Nanobody variants against a cytochrome c domain-containing protein

The target was a cytochrome c domain-containing protein from a Nitrospinota bacterium.

Target sequence: MKNIAVYAVSIFFIAGASYASADAALGEALFHGAAKCKNCHKISSKKKLGPGLAGVAKRAPEGWLAKWLKDPQGTWAANEGYTKTLKSTLKRESKPKTRHKTKKLTDTQIKGIIDYLKTL

Starting nanobody, numbered sequentially along the chain: QVQLQESGGGLVEAGGSLRLSCLGSGLTGSDYFMGWFRQAPGKEREFVASIEWSDGSTNYADSVKGRFTISRDNAKNTVYLQMSSLKPEDTAVYYCAGIDTGGPVVWGQGTQVTVSS

Co-folded model of the target and the binder:
């Protein structure tokens, strides 16, 4: 009744590796290309039009990043958790609308961008 | 239905050059771009270069800047990756992808590039 080798080999090769390996590379392409994230953000601590993004995945929770990229205005209006920190940093606590605009992205594209941000 | 077919991979000596081609069919719309990606054995897939359909803007990974050039021939529905000053570290399977922001990502089958020292 030893279940070690068969489960480990089958599960790990099929489900996880190929999707995980593609996501950050897709995110990098989107960041610099059609999503145009680089037009407003530097990959350093320095501000451009928006905040620099070095270390952003360490300071903003992944769940928050996913919501923010999917629906910035909805996330701004809900004003929960990290959104309060962002508003304070930007000195926009009293503003009803965010200035953050992104093209509509799929969940896969958002995950890719977040995975890319984790590498910064 | 978008389909992509890579070609041009092979074995080349370090310092050499190689041109990859990606023939596309079914590419429509104005908000997409074409990209080259690569995956070496035991490594995660990485971005190499992209070219936007709408304005021809190009972007490159830092590891290939100055050595690789992405280009497009609209009449042939083909995207190229001209690789020069090749290094053993460039050895990988190279993939072409069509990326429509907010839509599906279409991948080619890949072409092997092997750079010998």
């Amino acid at each position: 009744m030893k279940n070690i080798a068969v489960y480990a080999v089958s599960i790990f090769f099929i489900a996880g590796a190929s999707y995980a390996s593609a996501d950050a590379a897709l995110g990098e392409a989107l960041f610099h290309g059609a999503a145009k994230c680089k037009n407003c953000h530097k990959i350093s601590s320095k501000k451009k039009l928006g905040p620099g993004l070095a270390g952003v995945a360490k300071r903003a929770p992944e769940g928050w990043l996913a919501k923010w990229l999917k629906d910035p205005q909805g996330t701004w209006a809900a004003n929960e958790g990290y959104t309060k920190t962002l508003k304070s940093t930007l000195k926009r606590e009293s503003k009803p609308k965010t200035r953050h605009k992104t093209k509509k992205l799929t969940d896969t594209q958002i995950k890719g961008i977040i995975d890319y941000l984790k590498t910064l | 239905q978008v389909q992509l077919q890579e070609s041009g991979g092979g074995l080349v000596e370090a310092g050499g050059s190689l041109r990859l081609s990606c023939l596309g069919s079914g590419l429509t719309g104005s908000d997409y771009f074409m990209g080259w990606f690569r995956q070496a054995p035991g490594k995660e897939r990485e971005f190499v270069a992209s070219i936007e359909w709408s304005d021809g803007s190009t972007n490159y990974a830092d590891s290939v800047k100055g050595r690789f050039t992405i280009s497009r021939d609209n009449a042939k529905n083909t995207v190229y990756l001209q690789m020069s000053s090749l290094k053993p570290e460039d050895t990988a399977v190279y993939y072409c992808a069509g990326i429509d922001t907010g839509g599906p990502v279409v991948w080619g089958q890949g072409t092997q590039v092997t750079v010998s020292s």

All structures and binding outcomes were predicted by computation, not measured.

The first variant put leucine in place of Phe33 in CDR1 and serine in place of Gly102 in CDR3, and computed binding went down against the starting nanobody, the initial reference. Phe33 had rested on the target's Ala29, Leu30 and Ala34, while the Gly102 backbone hydrogen-bonded to target Lys104 and Gln109. The variant could not be placed reliably, and the two effects could not be separated.

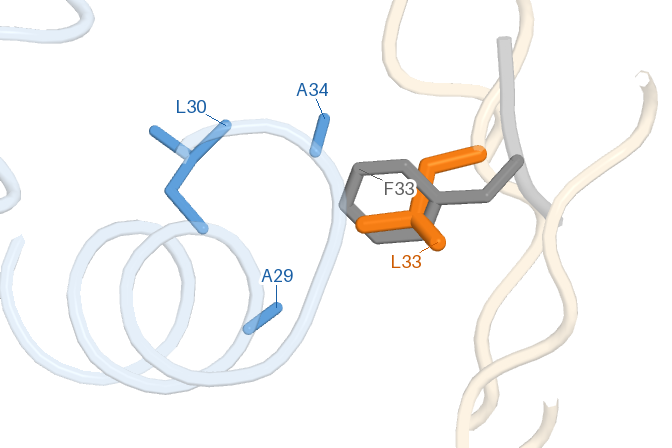
Leucine (orange) in place of Phe33 (gray), with target Ala29, Leu30 and Ala34 in blue. Here and below, any dashes link polar atoms that lie close in one sampled model; the discussion ignores those that don't recur across predictions.

With leucine in place of Phe33 and aspartate in place of Asn59 in CDR2, predicted affinity fell sharply. Asn59 had lain against target His32, hydrogen-bonding to its backbone and to target Lys38. Aspartate might suit a lysine but lacks the amide's hydrogen-bond donor, a possible cost that the uncertain model could not confirm.

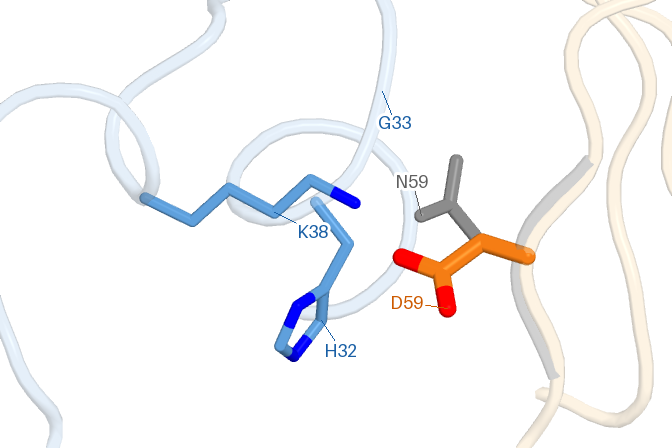
Aspartate in place of Asn59, overlaid on the reference pose, with target His32, Gly33 and Lys38.

Glutamine in place of Gly102 alone brought a large predicted loss. No dependable complex emerged, but glycine allows backbone shapes that other residues resist, and the loop may have needed one to reach the target's Lys104 and Gln109.

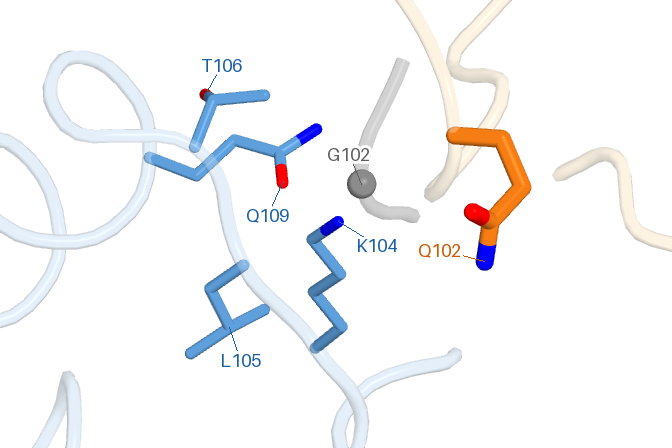
Glutamine in place of Gly102, overlaid on the reference pose, with target Lys104 and Gln109.

Lysine in place of Asp100 and leucine in place of Thr101, both in CDR3, raised predicted affinity, and this variant became the reference. Position 100 kept its backbone hydrogen bond to target Gln109. Threonine had touched only Lys103 of the target, whereas leucine also reached Ala34, Ala35 and Leu105. This wider nonpolar contact plausibly outweighed a lost salt bridge between binder Asp31 and target Lys103, although neither replacement was tested alone.

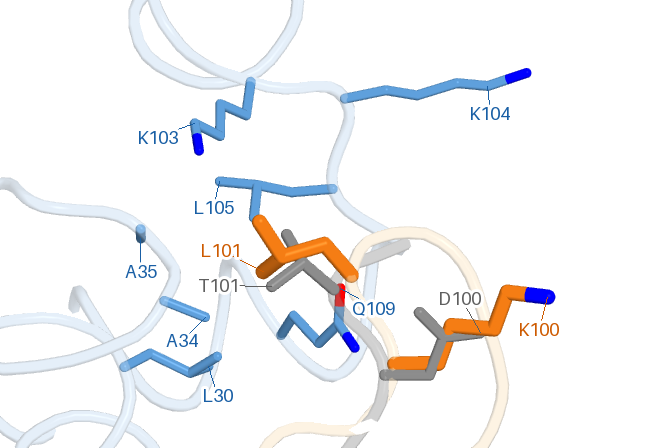
Lysine and leucine in place of Asp100 and Thr101, with target Ala34, Ala35, Lys103, Leu105 and Gln109.

Computed binding went far down with leucine in place of Ile99 and glycine in place of Leu101. Ile99, also in CDR3, had leaned on target Leu26. The new binding geometry was uncertain, but glycine has no side chain to fill the patch that Leu101 had covered.

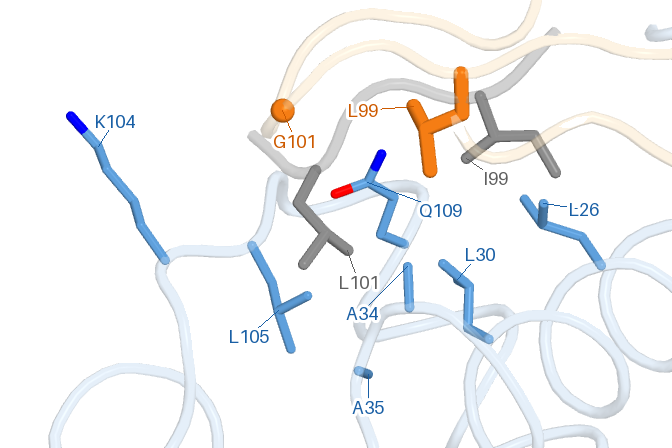
Leucine and glycine in place of Ile99 and Leu101, overlaid on the reference pose, with target Leu26, Ala34, Ala35 and Leu105.

Phenylalanine in place of Ile99 and arginine in place of Gly103 left predicted affinity about level, so the reference stood. The ring met target Ala29 and Ala34 instead of Leu26, and position 103 kept its backbone bond to target Gln109. The binder shifted, parting its Phe33 from target Ala29 and its Glu52 from target Ala34, so gains and losses may have cancelled.

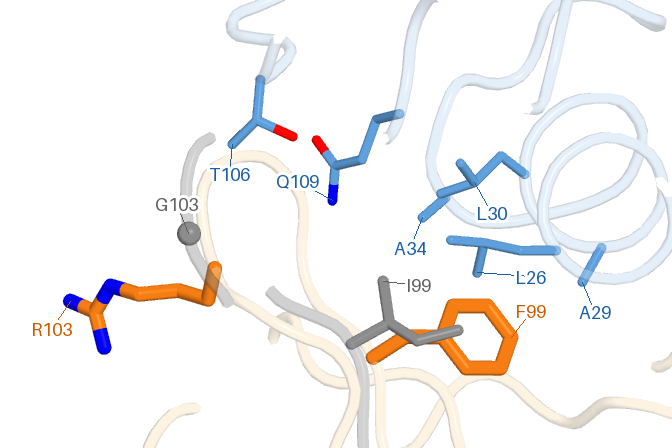
Phenylalanine and arginine in place of Ile99 and Gly103, with target Leu26, Ala29, Ala34 and Gln109.

Isoleucine in place of Ser57 in CDR2 made no appreciable difference to computed binding and was not kept. Serine had only grazed target Lys36, and isoleucine found no lasting contact, suggesting a peripheral position.

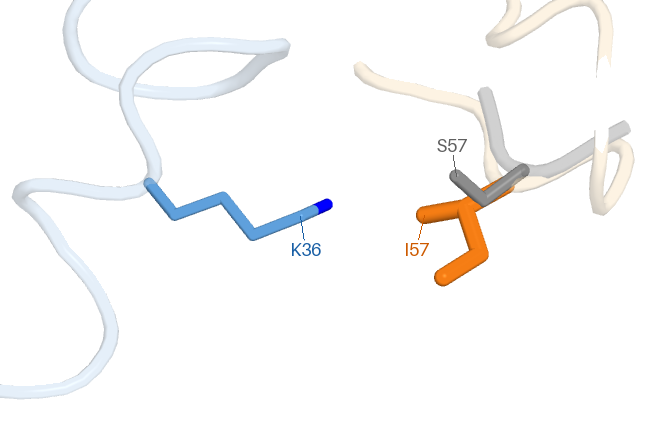
Isoleucine in place of Ser57, with target Lys36.

Histidine in place of Gly102 was expected to reduce affinity. It lay against target Lys104 and hydrogen-bonded to its backbone, but glycine's bond between the two backbones and its bond to target Gln109 were gone. Binder Glu52 also stopped packing against target Ala34. The new contacts apparently substituted poorly for the backbone pairing.

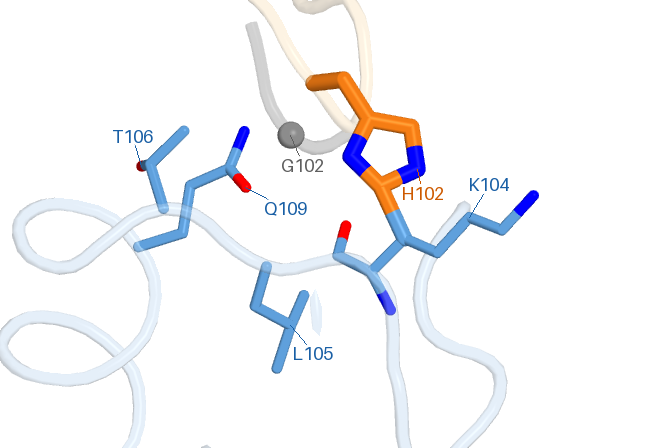
Histidine in place of Gly102, with target Lys104 and Gln109.

Lysine in place of Glu52 in CDR2, with phenylalanine in place of Val105 in CDR3, gave a predicted loss. Glutamate had touched target Ala34 and hydrogen-bonded to its backbone; lysine instead set a positive charge near target Lys36, probably causing repulsion. Phe105 still met target Leu26, but the binder moved, and its Phe33 and Ile99 lost target Ala29 and Leu26, respectively.

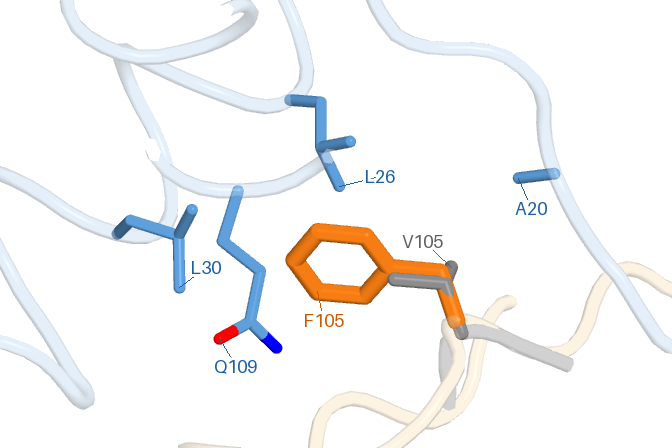
Phenylalanine in place of Val105, with the reference overlaid on the new pose beside target Leu26 and Leu30.

Predicted affinity rose with serine in place of Glu52, which was carried forward. Serine made no stable contact, the binder repositioned, and its Leu101 lost target Lys103. These contacts did not explain the gain, though a smaller side chain may have let the binder settle more comfortably.

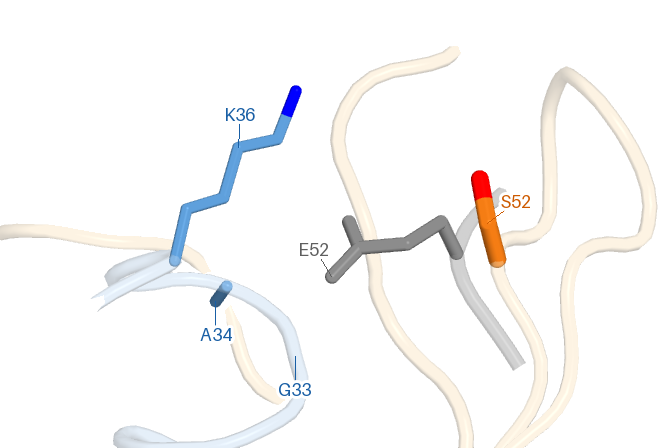
Serine in place of Glu52, with target Gly33, Ala34 and Lys36.

Isoleucine in place of both Leu101 and Val105 sent computed binding down. Ile101 kept target Ala34, Ala35 and Leu105 and added Lys103, while Ile105 stayed on target Leu26. The contacts gave no clear reason for the loss; side-chain shape may have mattered.

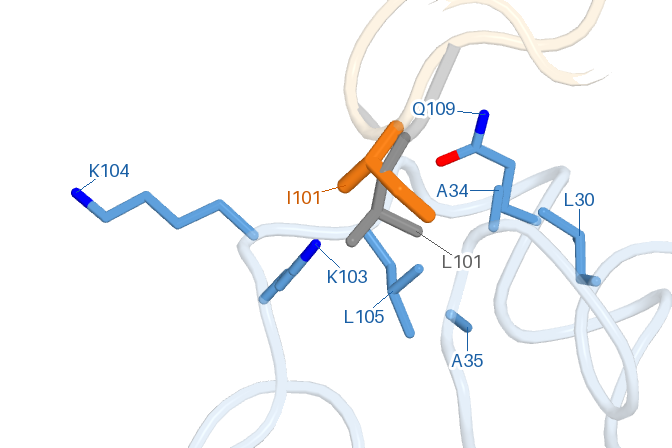
Isoleucine in place of Leu101, with the reference overlaid on the new pose beside target Ala34, Ala35, Lys103 and Leu105.

Phenylalanine in place of Leu101, again with isoleucine in place of Val105, produced a large predicted loss. Both touched the same target residues as in the preceding variant, but binder Asn59 lost its hydrogen bond to target Lys38. Since the two variants differed only at position 101, the ring seemed to fit worse than isoleucine, perhaps through its bulk.

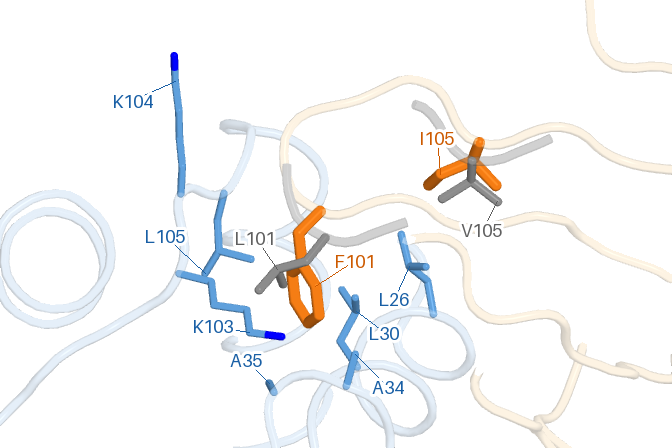
Phenylalanine and isoleucine in place of Leu101 and Val105, with target Leu26, Ala34, Ala35, Lys103 and Leu105.

Predicted affinity fell steeply with leucine in place of Phe33 and glycine in place of Ile99. In the reference, Phe33 covered target Gly33 and Ala34, and Ile99 met target Leu26. Shrinking both probably removed useful nonpolar surface, though the model settled on no trustworthy arrangement.

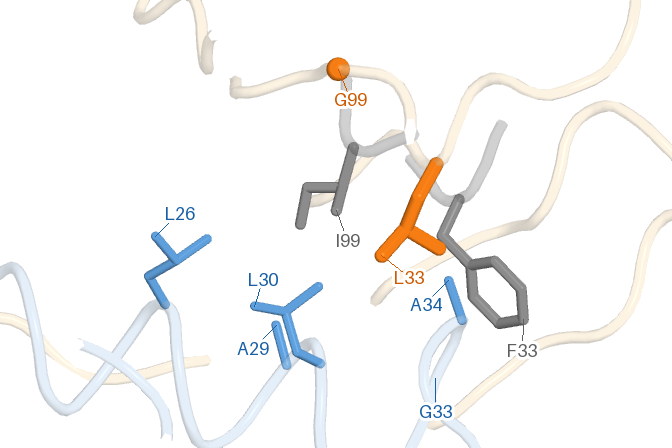
Leucine and glycine in place of Phe33 and Ile99, with target Leu26, Gly33 and Ala34.

Tyrosine in place of Val105 was expected to reduce affinity greatly. Contact with target Leu26 persisted, but the binder's framework residue Phe47 lost target Ala25. A large ring here may have disturbed how the framework sat on the target helix.

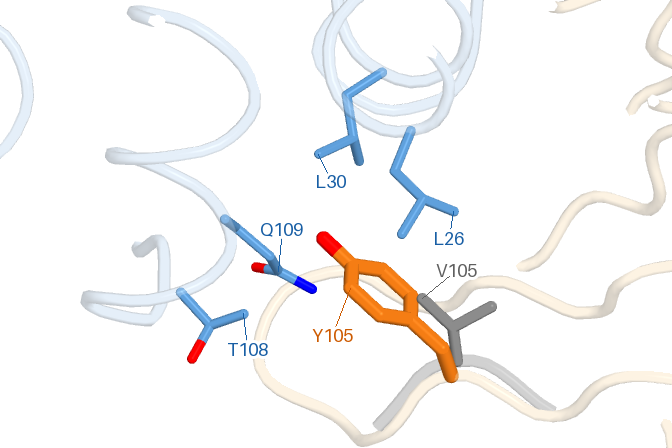
Tyrosine in place of Val105, with the reference overlaid on the new pose beside target Leu26 and Leu30.

With tyrosine in place of Phe33, computed binding went up, giving a new reference. The ring still covered target Gly33 and Ala34, so the immediate contacts did not account for the gain. A hydrogen bond from Tyr33 to target Lys36 appeared in a later model, hinting at a role for the hydroxyl.

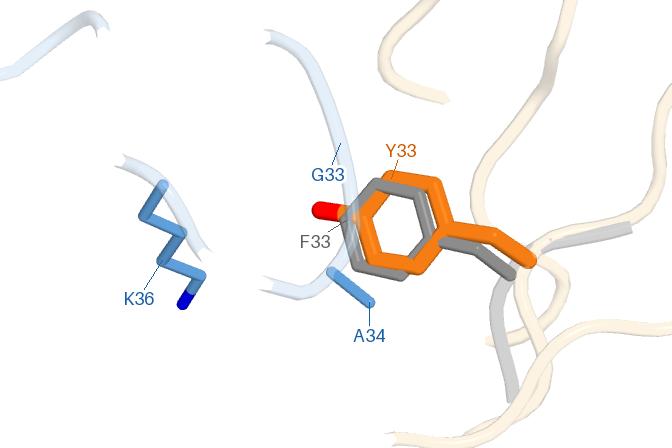
Tyrosine in place of Phe33, with target Gly33, Ala34 and Lys36.

Arginine in place of Gly103 and serine in place of Val105 yielded a predicted gain, and both entered the reference. Arg103 preserved the backbone bond to target Gln109, while Ser105 only brushed target Leu26, on which valine had rested. Relief of crowding would fit the losses in every variant that enlarged position 105, but arginine may also have contributed.

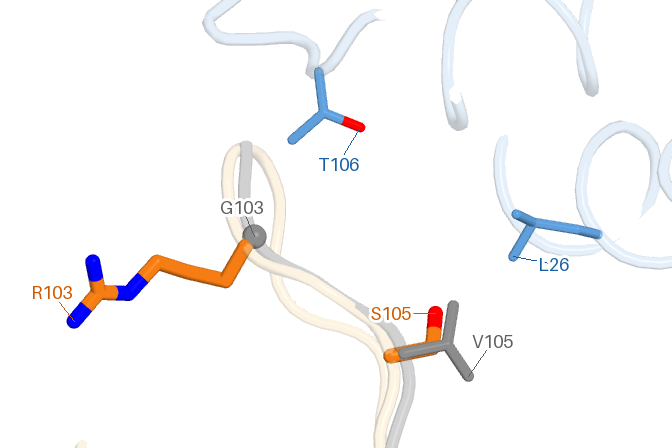
Arginine and serine in place of Gly103 and Val105, with the earlier binder overlaid on the new pose beside target Leu26 and Thr106.

Asparagine in place of Tyr33 and glutamine in place of Asn59 drove computed binding far down. Tyr33 had covered target Gly33 and Ala34 and bonded to Lys36, while Asn59 held target His32 and Lys38. Removing the ring or lengthening the amide could have hurt; no reliable structure was obtained to tell which.

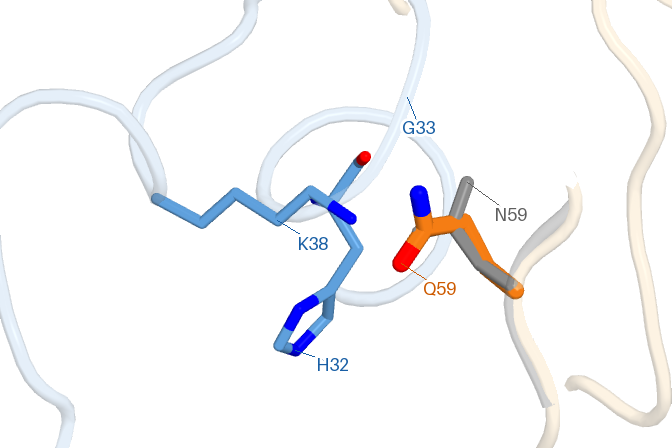
Glutamine in place of Asn59, overlaid on the reference pose, with target His32, Gly33 and Lys38.

Glutamine in place of Tyr33 alone caused a large predicted loss. The contacts with target Gly33, Ala34 and Lys36 disappeared and the binder shifted, suggesting that a flexible polar side chain could not stand in for a flat ring.

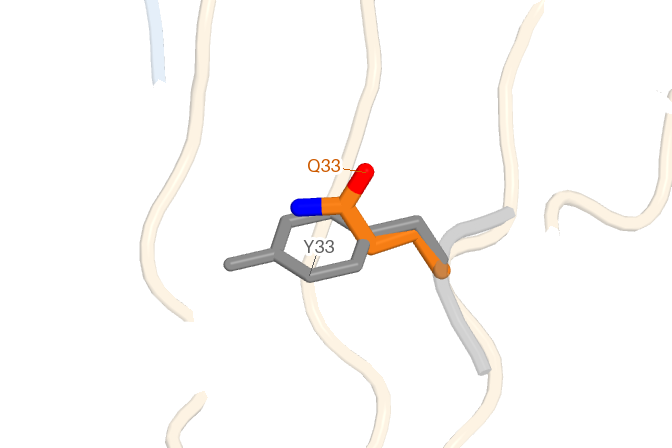
Glutamine in place of Tyr33, with the reference overlaid on the new pose.

The best design overall carried Tyr33, Ser52, Lys100, Leu101, Arg103 and Ser105. Its predicted binding was far better than the starting nanobody's, and its interface was modelled with confidence.

Final sequence: QVQLQESGGGLVEAGGSLRLSCLGSGLTGSDYYMGWFRQAPGKEREFVASISWSDGSTNYADSVKGRFTISRDNAKNTVYLQMSSLKPEDTAVYYCAGIKLGRPSVWGQGTQVTVSS

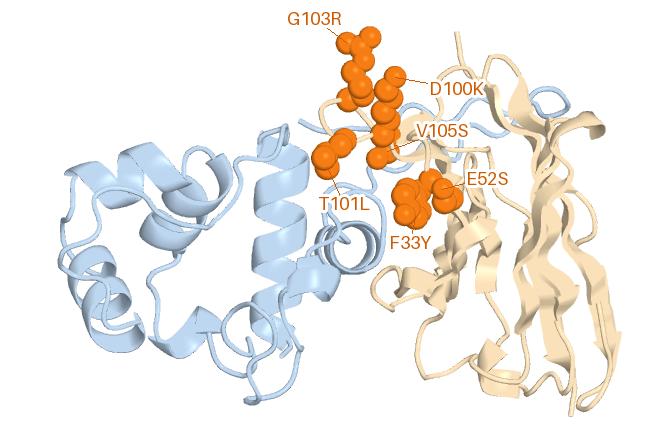
The final complex, with the target pale blue, the binder pale orange and side chains that differ from the start as orange spheres.

For this target, the predictions favored an aromatic ring at binder position 33, preferably tyrosine, over target Gly33 and Ala34 and within reach of Lys36. They favored leucine at 101 against target Ala34, Ala35 and Lys103, and a sizeable hydrophobic residue at 99, where isoleucine met target Leu26 and Leu30. Glycine was preferred at 102, pairing with the backbone of target Lys104 and joining the backbones of binder residues 100 and 103 in bonding to target Gln109. Binder Asn59 held target His32 and Lys38, though it was never varied alone. The framework's Phe37, Arg45 and Phe47, never varied, together covered target Ala22, Ala25, Glu28 and Ala29.

At binder positions 52 and 105 the predictions leaned toward small serines, the latter tested only alongside Arg103. They disfavored losing the ring at 33, adding a side chain at 102 and placing a ring at 105. On the less direct evidence of paired replacements, they also disfavored glycine at 99 or 101, phenylalanine at 101, and a positive charge at 52 beside target Lys36.